The binder covers a surface made of helices and neighbouring loops, including an extended stretch near the target's N-terminus, where hydrophobic side chains lie among charged and polar ones. The target is a bacterial plasmid maintenance system antidote protein of the XRE family.

Target sequence: MVNIPTNRPPTSPGEMLKEEFLEPMGLTQQQLADGIGVSYQRINELINGKRGITTSTALRLAKYFNTSPDFWLNMQRANELYRVMQKEGGEIEKIQPIV

Starting minibinder, 94 residues: SDDVKVTAEKLSPYIAKATVKSPVDDDPDPKAKLISDKGEVQPSVPHPARNFDKDGKLTNHFAYLYIFIIKNDKDKYTVEAQVGDKTITVKVKN

Binding has not been measured, and every structure and effect described here comes from a structure prediction model. Each mutant is made from the running best, initially the starting design, and compared with it. Edited residues always belong to the binder.

## Mutant 1: positions 44 and 48

What happens on changing Ser44 to His and Pro48 to Tyr? Ser44, in a loop, grazes target Glu20, while strand residue Pro48 rests on target Arg8 and shares a backbone hydrogen bond with target Thr11.

The pair is predicted to impair binding and is dropped. The mutant cannot be placed confidently on the target, so neither edit can be singled out.

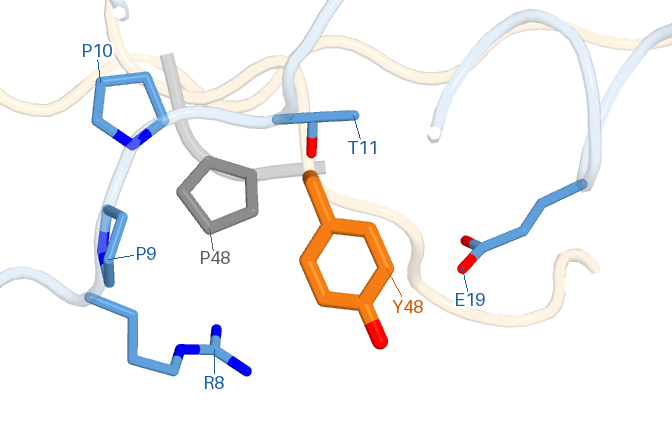
Pro48 to Tyr, overlaid on the earlier pose, with the old side chain gray, the new one orange and target residues, including Arg8 and Thr11, blue. Here and below, any dashes link polar atoms that lie close in one sampled model; the text goes by what most predictions agree on, which may be fewer bonds.

## Mutant 2: position 45

Loop residue Val45 lies at the edge of target Glu20; how does Val45 to Arg fare?

The predicted effect is positive, and this becomes the running best. Arg45 forms a salt bridge with target Glu19. A polar side chain may suit this acidic patch better than a purely hydrophobic one.

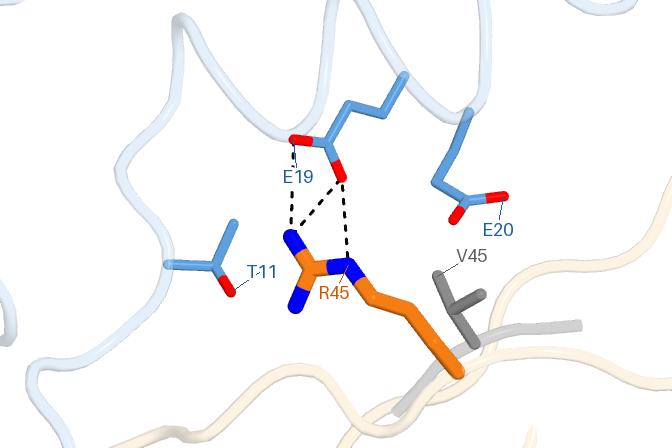
Val45 to Arg beside target Thr11, Glu19 and Glu20.

## Mutant 3: positions 25 and 47

What about Asp25 to His with His47 to Tyr? Loop residue Asp25 makes a salt bridge with target Arg8. His47, on a strand, hydrogen-bonds to target Thr11 and Glu20 and lies against target Met16.

The combination is predicted to be deleterious and is set aside. No reliable bound arrangement emerges; disturbing either set of polar contacts could be responsible.

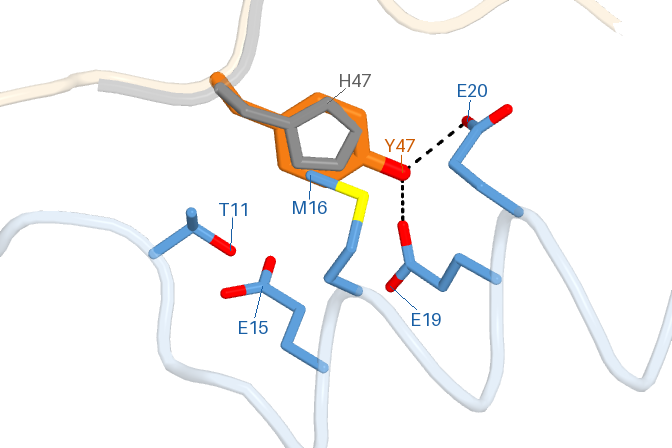
His47 to Tyr among target Thr11, Met16 and Glu20.

## Mutant 4: positions 64 and 65

How do Tyr64 to Leu and Leu65 to Gly, neighbours on a strand, affect the design? Tyr64 hydrogen-bonds to target Arg8, and Leu65 brushes target Met16 and Phe71.

They are predicted to impair binding severely and are discarded. The mutant's placement is uncertain. Glycine often destabilizes strands, which may matter here, as may the loss of the tyrosine ring.

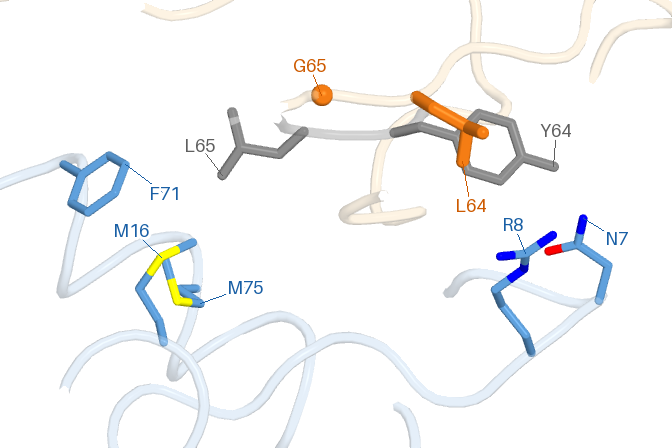
Tyr64 to Leu and Leu65 to Gly with target Arg8, Met16 and Phe71.

## Mutant 5: positions 25, 49 and 50

What comes of combining Asp25 to Glu, Ala49 to Thr and Arg50 to Leu? Asp25 pairs with target Arg8, strand residue Ala49 has no consistent partner, and loop residue Arg50 leans on target Ala78.

Together they are predicted to improve binding, and all three are kept. Glu25 hydrogen-bonds to target Asn7, Thr49 skims target Pro10 and Ala78, and Leu50 nestles among target Ile4, Pro10, Ala78 and Leu81. Leucine's fit to that hydrophobic patch is a plausible cause, though its share is not isolated.

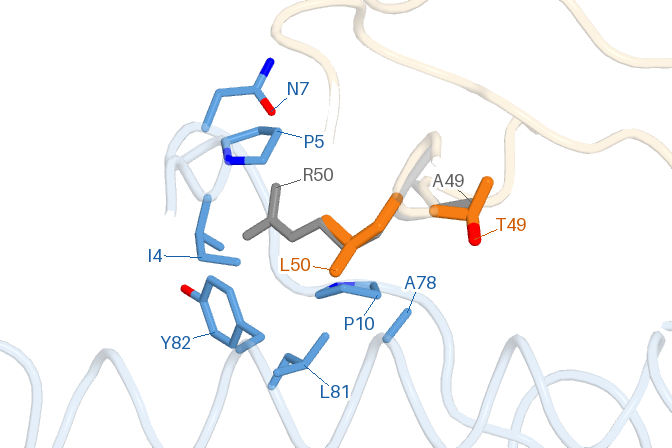
Arg50 to Leu and Ala49 to Thr near target Ile4, Pro10, Ala78 and Leu81.

## Mutant 6: position 12

Ser12 sits in a loop against target Asn66; what does Ser12 to Arg do?

Its predicted effect is negative, so serine stays. Arg12 keeps that contact and adds a hydrogen bond to the backbone of target Asn66. Elsewhere, binder Phe62 gains target Pro10 while binder Phe52 loses target Arg77, suggesting a shift that may outweigh the added bond.

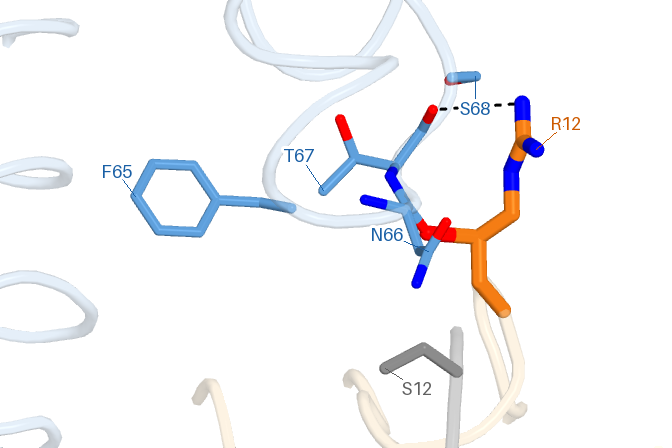
Ser12 to Arg beside target Phe65, Asn66 and Thr67.

## Mutant 7: positions 17 and 26

What follows from Lys17 to Leu and Asp26 to Leu? Strand residue Lys17 lies against target Phe71, and loop residue Asp26 only just reaches target Asn7.

This mutant is predicted to be beneficial and becomes the running best. Leu17 touches target Phe71 lightly, and the Leu26 backbone hydrogen-bonds to target Asn7. Binder Asp27, Phe52 and Gly56 gain contacts with target Asn7, Asn74 and Arg77, respectively. Neither leucine side chain contacts much, so the benefit may be indirect.

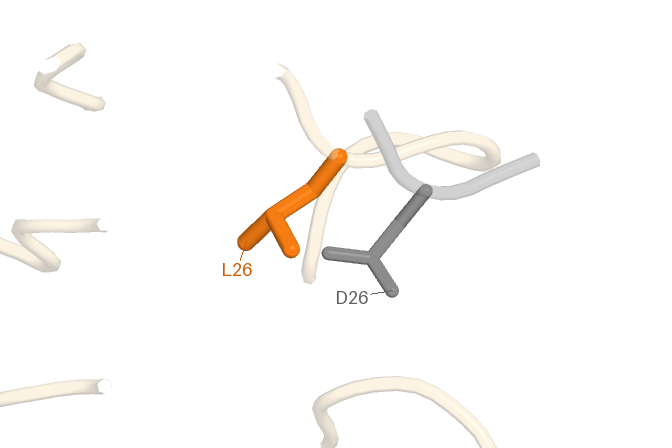
Asp26 to Leu, with no target residue near enough to be drawn.

## Mutant 8: position 25

Glu25 lies along target Pro5, Thr6 and Asn7, hydrogen-bonding to the last two; how does Glu25 to Tyr compare?

The edit is predicted to improve binding and is carried forward. Tyr25 hydrogen-bonds to target Asn7 and Arg8 and rests against the arginine. Although binder Leu26 and Asp27 lose target Asn7, binder Leu17 settles onto target Phe71 and binder Phe52 onto target Leu81. Better packing probably contributes.

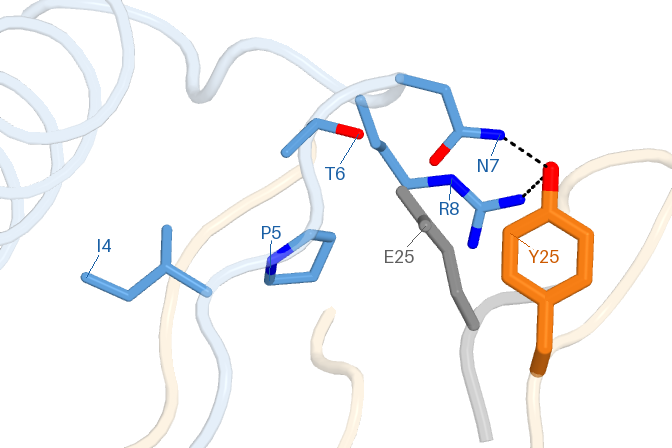
Glu25 to Tyr along target Pro5, Thr6, Asn7 and Arg8.

## Mutant 9: positions 12 and 64

What is the effect of Ser12 to Pro with Tyr64 to Trp? Ser12 now grazes target Phe65 and Asn66, while Tyr64 lies against target Arg8 and hydrogen-bonds to it.

The predicted effect is positive, and both edits join the running best. Pro12 makes a backbone hydrogen bond to target Asn66, Trp64 only brushes target Arg8, and binder Leu50 and Ile69 gain target Pro5 and Met25, respectively. Proline may steady its loop and tryptophan its strand, but their contributions cannot be separated.

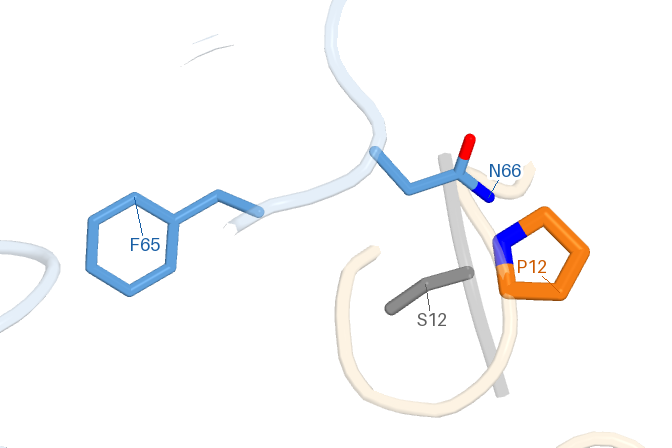
Ser12 to Pro next to target Phe65 and Asn66.

## Mutant 10: position 64

With Trp64 in only light contact with target Arg8, what does Trp64 to Met change?

It is predicted to be deleterious, and tryptophan remains. Met64 touches target Arg8 just as lightly, so direct contact does not explain the result. Binder Tyr25, Asp29 and Leu50 each lose a contact while others appear, hinting that the large ring helps position the binder's loops.

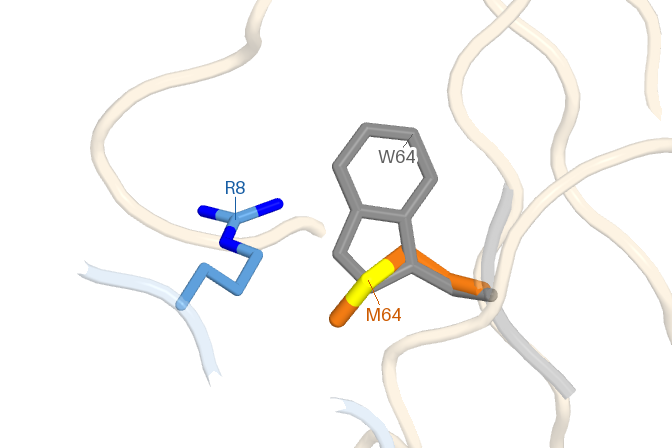
Trp64 to Met near target Arg8.

## Mutant 11: position 45

Arg45 holds a salt bridge with target Glu19; what happens with Arg45 to Tyr?

The edit is predicted to be neutral, and the running best keeps arginine. Tyr45 merely skims target Glu20, and binder Leu58 and Asn60 reach target Val2 as binder Tyr25 loses contacts. The salt bridge appears dispensable in this setting.

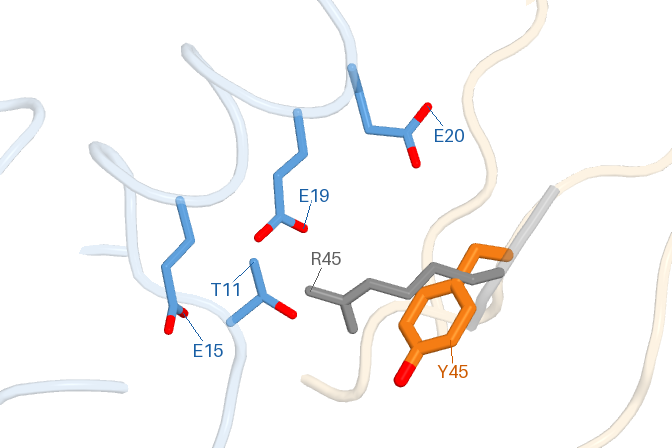
Arg45 to Tyr facing target Glu15, Glu19 and Glu20.

## Mutant 12: positions 27 and 52

How do two loop edits, Asp27 to Glu and Phe52 to Tyr, fare? Asp27 grazes target Arg8, and Phe52 sits against target Asn74, Arg77, Ala78 and Leu81.

The predicted effect is strongly negative, and neither is kept. Glu27 gains a salt bridge with target Arg8. Tyr52 touches target Asn74 and hydrogen-bonds to target Arg77, but leaves target Ala78 and Leu81. The hydroxyl may draw the ring from its hydrophobic seat, though Glu27 could share the blame.

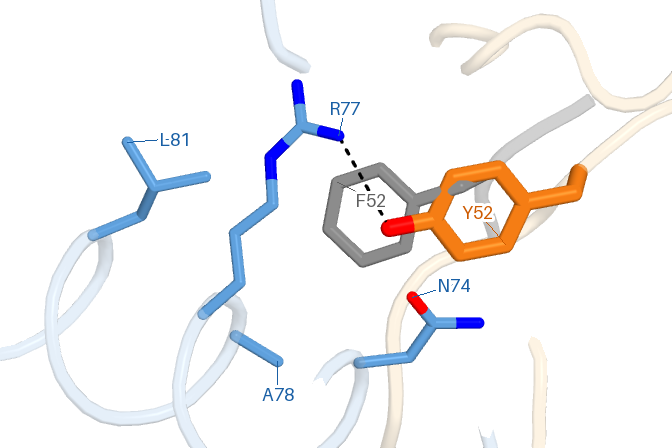
Phe52 to Tyr with target Asn74, Arg77, Ala78 and Leu81.

## Mutant 13: positions 25 and 65

What do Tyr25 to Val and Leu65 to Val do together? Tyr25 packs and hydrogen-bonds with target Asn7 and Arg8, and Leu65 meets target Met16.

Predicted binding is about unchanged, so the running best stands. Val25 still lies against target Arg8, while Val65 lightly touches target Met16 and Phe71. Packing at position 25 may be enough without the hydrogen bonds, unless the two edits offset each other.

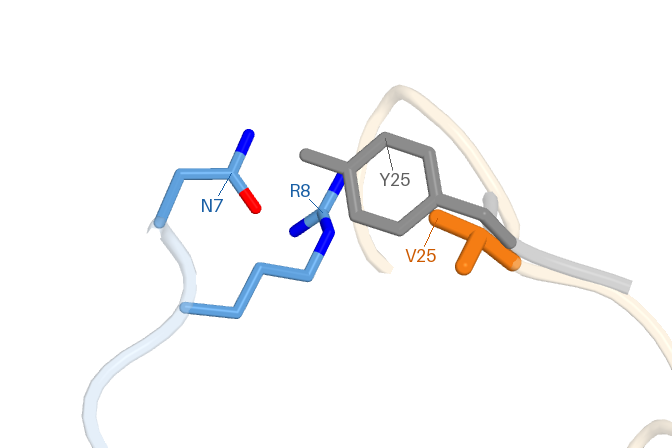
Tyr25 to Val beside target Asn7 and Arg8.

## Mutant 14: position 48

Pro48 rests on target Arg8 and pairs backbone to backbone with target Thr11; what about Pro48 to Ile?

This edit is predicted to impair binding and is left behind. Ile48 keeps both contacts and adds target Pro5, but binder Tyr25 and Asp29 lose their packing against target Arg8. Proline's compact, rigid ring may organize this region better.

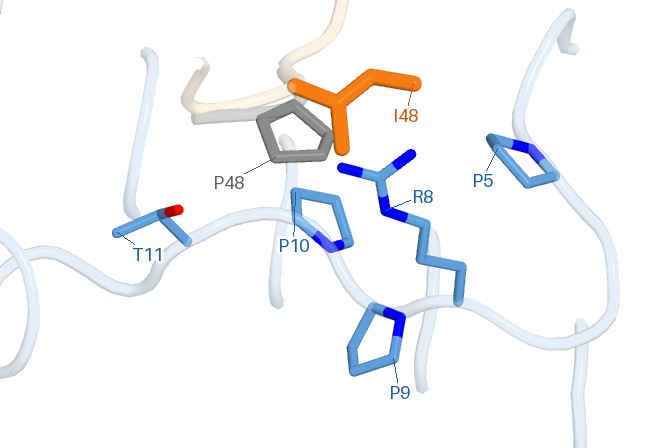
Pro48 to Ile near target Pro5, Arg8 and Thr11.

## Mutant 15: positions 11 and 45

What results from Leu11 to His with Arg45 to Thr? Strand residue Leu11 contacts target Thr67, and Arg45 pairs with target Glu19.

The pair is predicted to be neutral and is not adopted. His11 lies against target Asn66 and Thr67 and hydrogen-bonds to the former's backbone, while Thr45 brushes target Glu20. The salt bridge again seems optional, although His11 could be compensating.

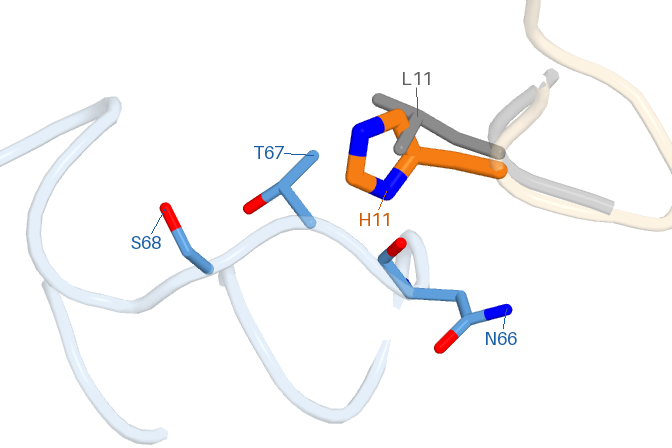
Leu11 to His alongside target Asn66, Thr67 and Ser68.

## Mutant 16: position 58

Loop residue Leu58 makes glancing contact with target Asn3, Ile4 and Arg77; how does Leu58 to Tyr compare?

The predicted effect is negligible, and leucine stays. Tyr58 meets target Val2 and hydrogen-bonds to the backbone of target Asn3. Binder Tyr25, Asp29 and Leu50 each lose a contact, so gains near the target's terminus may be cancelled farther along its chain.

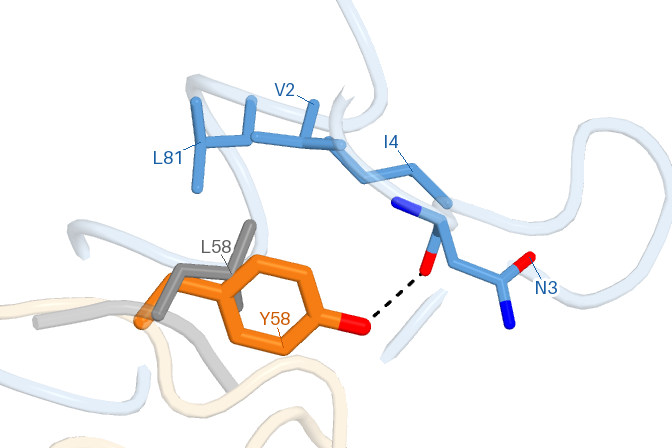
Leu58 to Tyr near target Val2, Asn3 and Ile4.

## Mutant 17: position 52

What does Phe52 to Glu do, where the ring lies against target Asn74, Arg77, Ala78 and Leu81?

It is predicted to be highly deleterious, so phenylalanine is retained. Glu52 hydrogen-bonds to target Asn74 and forms a salt bridge with target Arg77 but, like tyrosine, gives up target Ala78 and Leu81. Polar bonds apparently cannot replace hydrophobic packing on this helix.

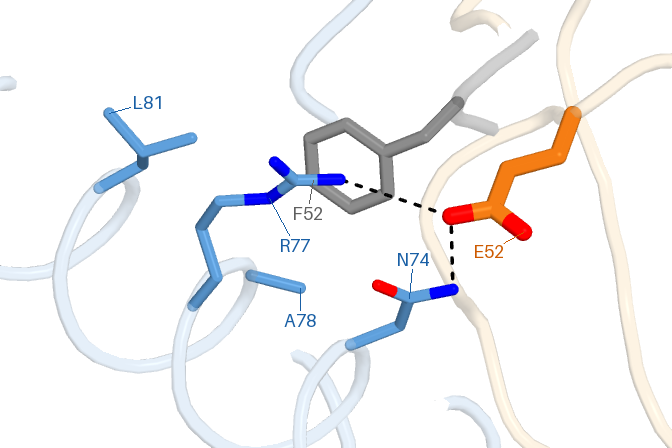
Phe52 to Glu with target Asn74, Arg77, Ala78 and Leu81.

## Mutant 18: position 47

His47 fits against target Thr11, Met16 and Glu20, hydrogen-bonding to the threonine and glutamate; what follows from His47 to Ser?

The edit is predicted to impair binding greatly and is not kept. Ser47 contacts only target Thr11, and binder Ile15 loses target Met25. Serine is probably too short to span the site, and a new salt bridge from binder Arg45 to target Glu20 does not make up for it.

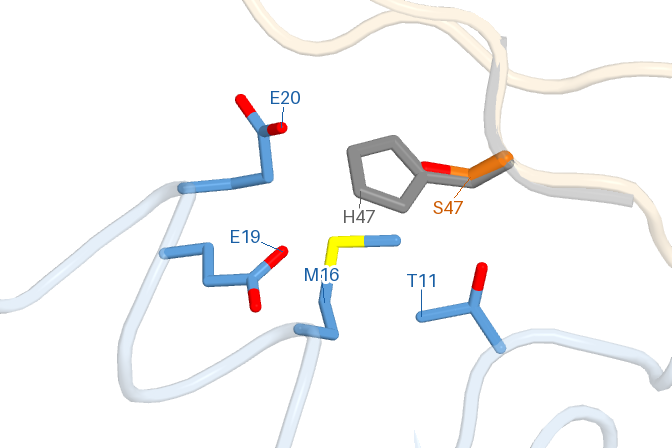
His47 to Ser among target Thr11, Met16 and Glu20.

## The overall best

Mutant 9 is the best design, with predicted binding far better than the start's. Relative to the start, it carries Ser12 to Pro, Lys17 to Leu, Asp25 to Tyr, Asp26 to Leu, Val45 to Arg, Ala49 to Thr, Arg50 to Leu and Tyr64 to Trp. Its interface is modelled with confidence.

Final sequence: SDDVKVTAEKLPPYIALATVKSPVYLDPDPKAKLISDKGEVQPSRPHPTLNFDKDGKLTNHFAWLYIFIIKNDKDKYTVEAQVGDKTITVKVKN

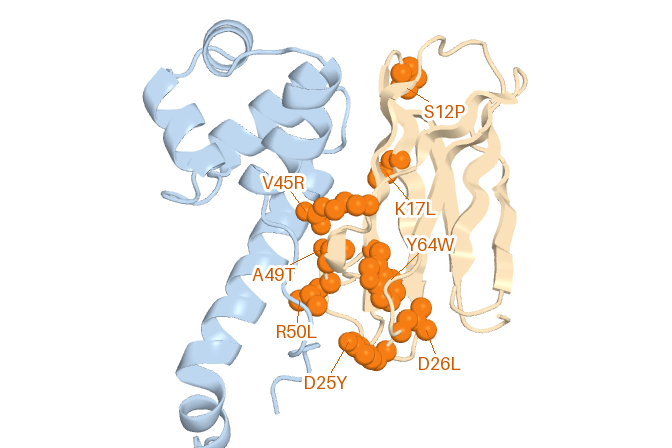
The final complex, with the target pale blue, the binder pale orange and side chains that differ from the start as orange spheres.

## What does this target want from a binder?

The predictions favor hydrophobic cover for the target's helices. Binder Phe52 and Leu50 share target Ala78 and Leu81, with the clearest evidence for phenylalanine. Binder Ile15, Ile67 and Ile69, which are never varied, cover the patch around target Met16, Phe21, Met25 and Phe71.

Around target Arg8, Thr11 and Glu20, they favor binder His47, which combines packing with hydrogen bonds, and a proline at 48. Tyrosine is preferred to glutamate at binder position 25, where valine also appears tolerated, and tryptophan to methionine at 64. Arginine outperforms valine at 45, although tyrosine serves about as well without the salt bridge.

The predictions argue against a polar group at binder position 52, a small side chain at 47 and arginine at 12, and against shrinking 64 and 65 together. An added hydrogen bond or salt bridge is a poor guide to predicted binding when existing packing is lost along the way.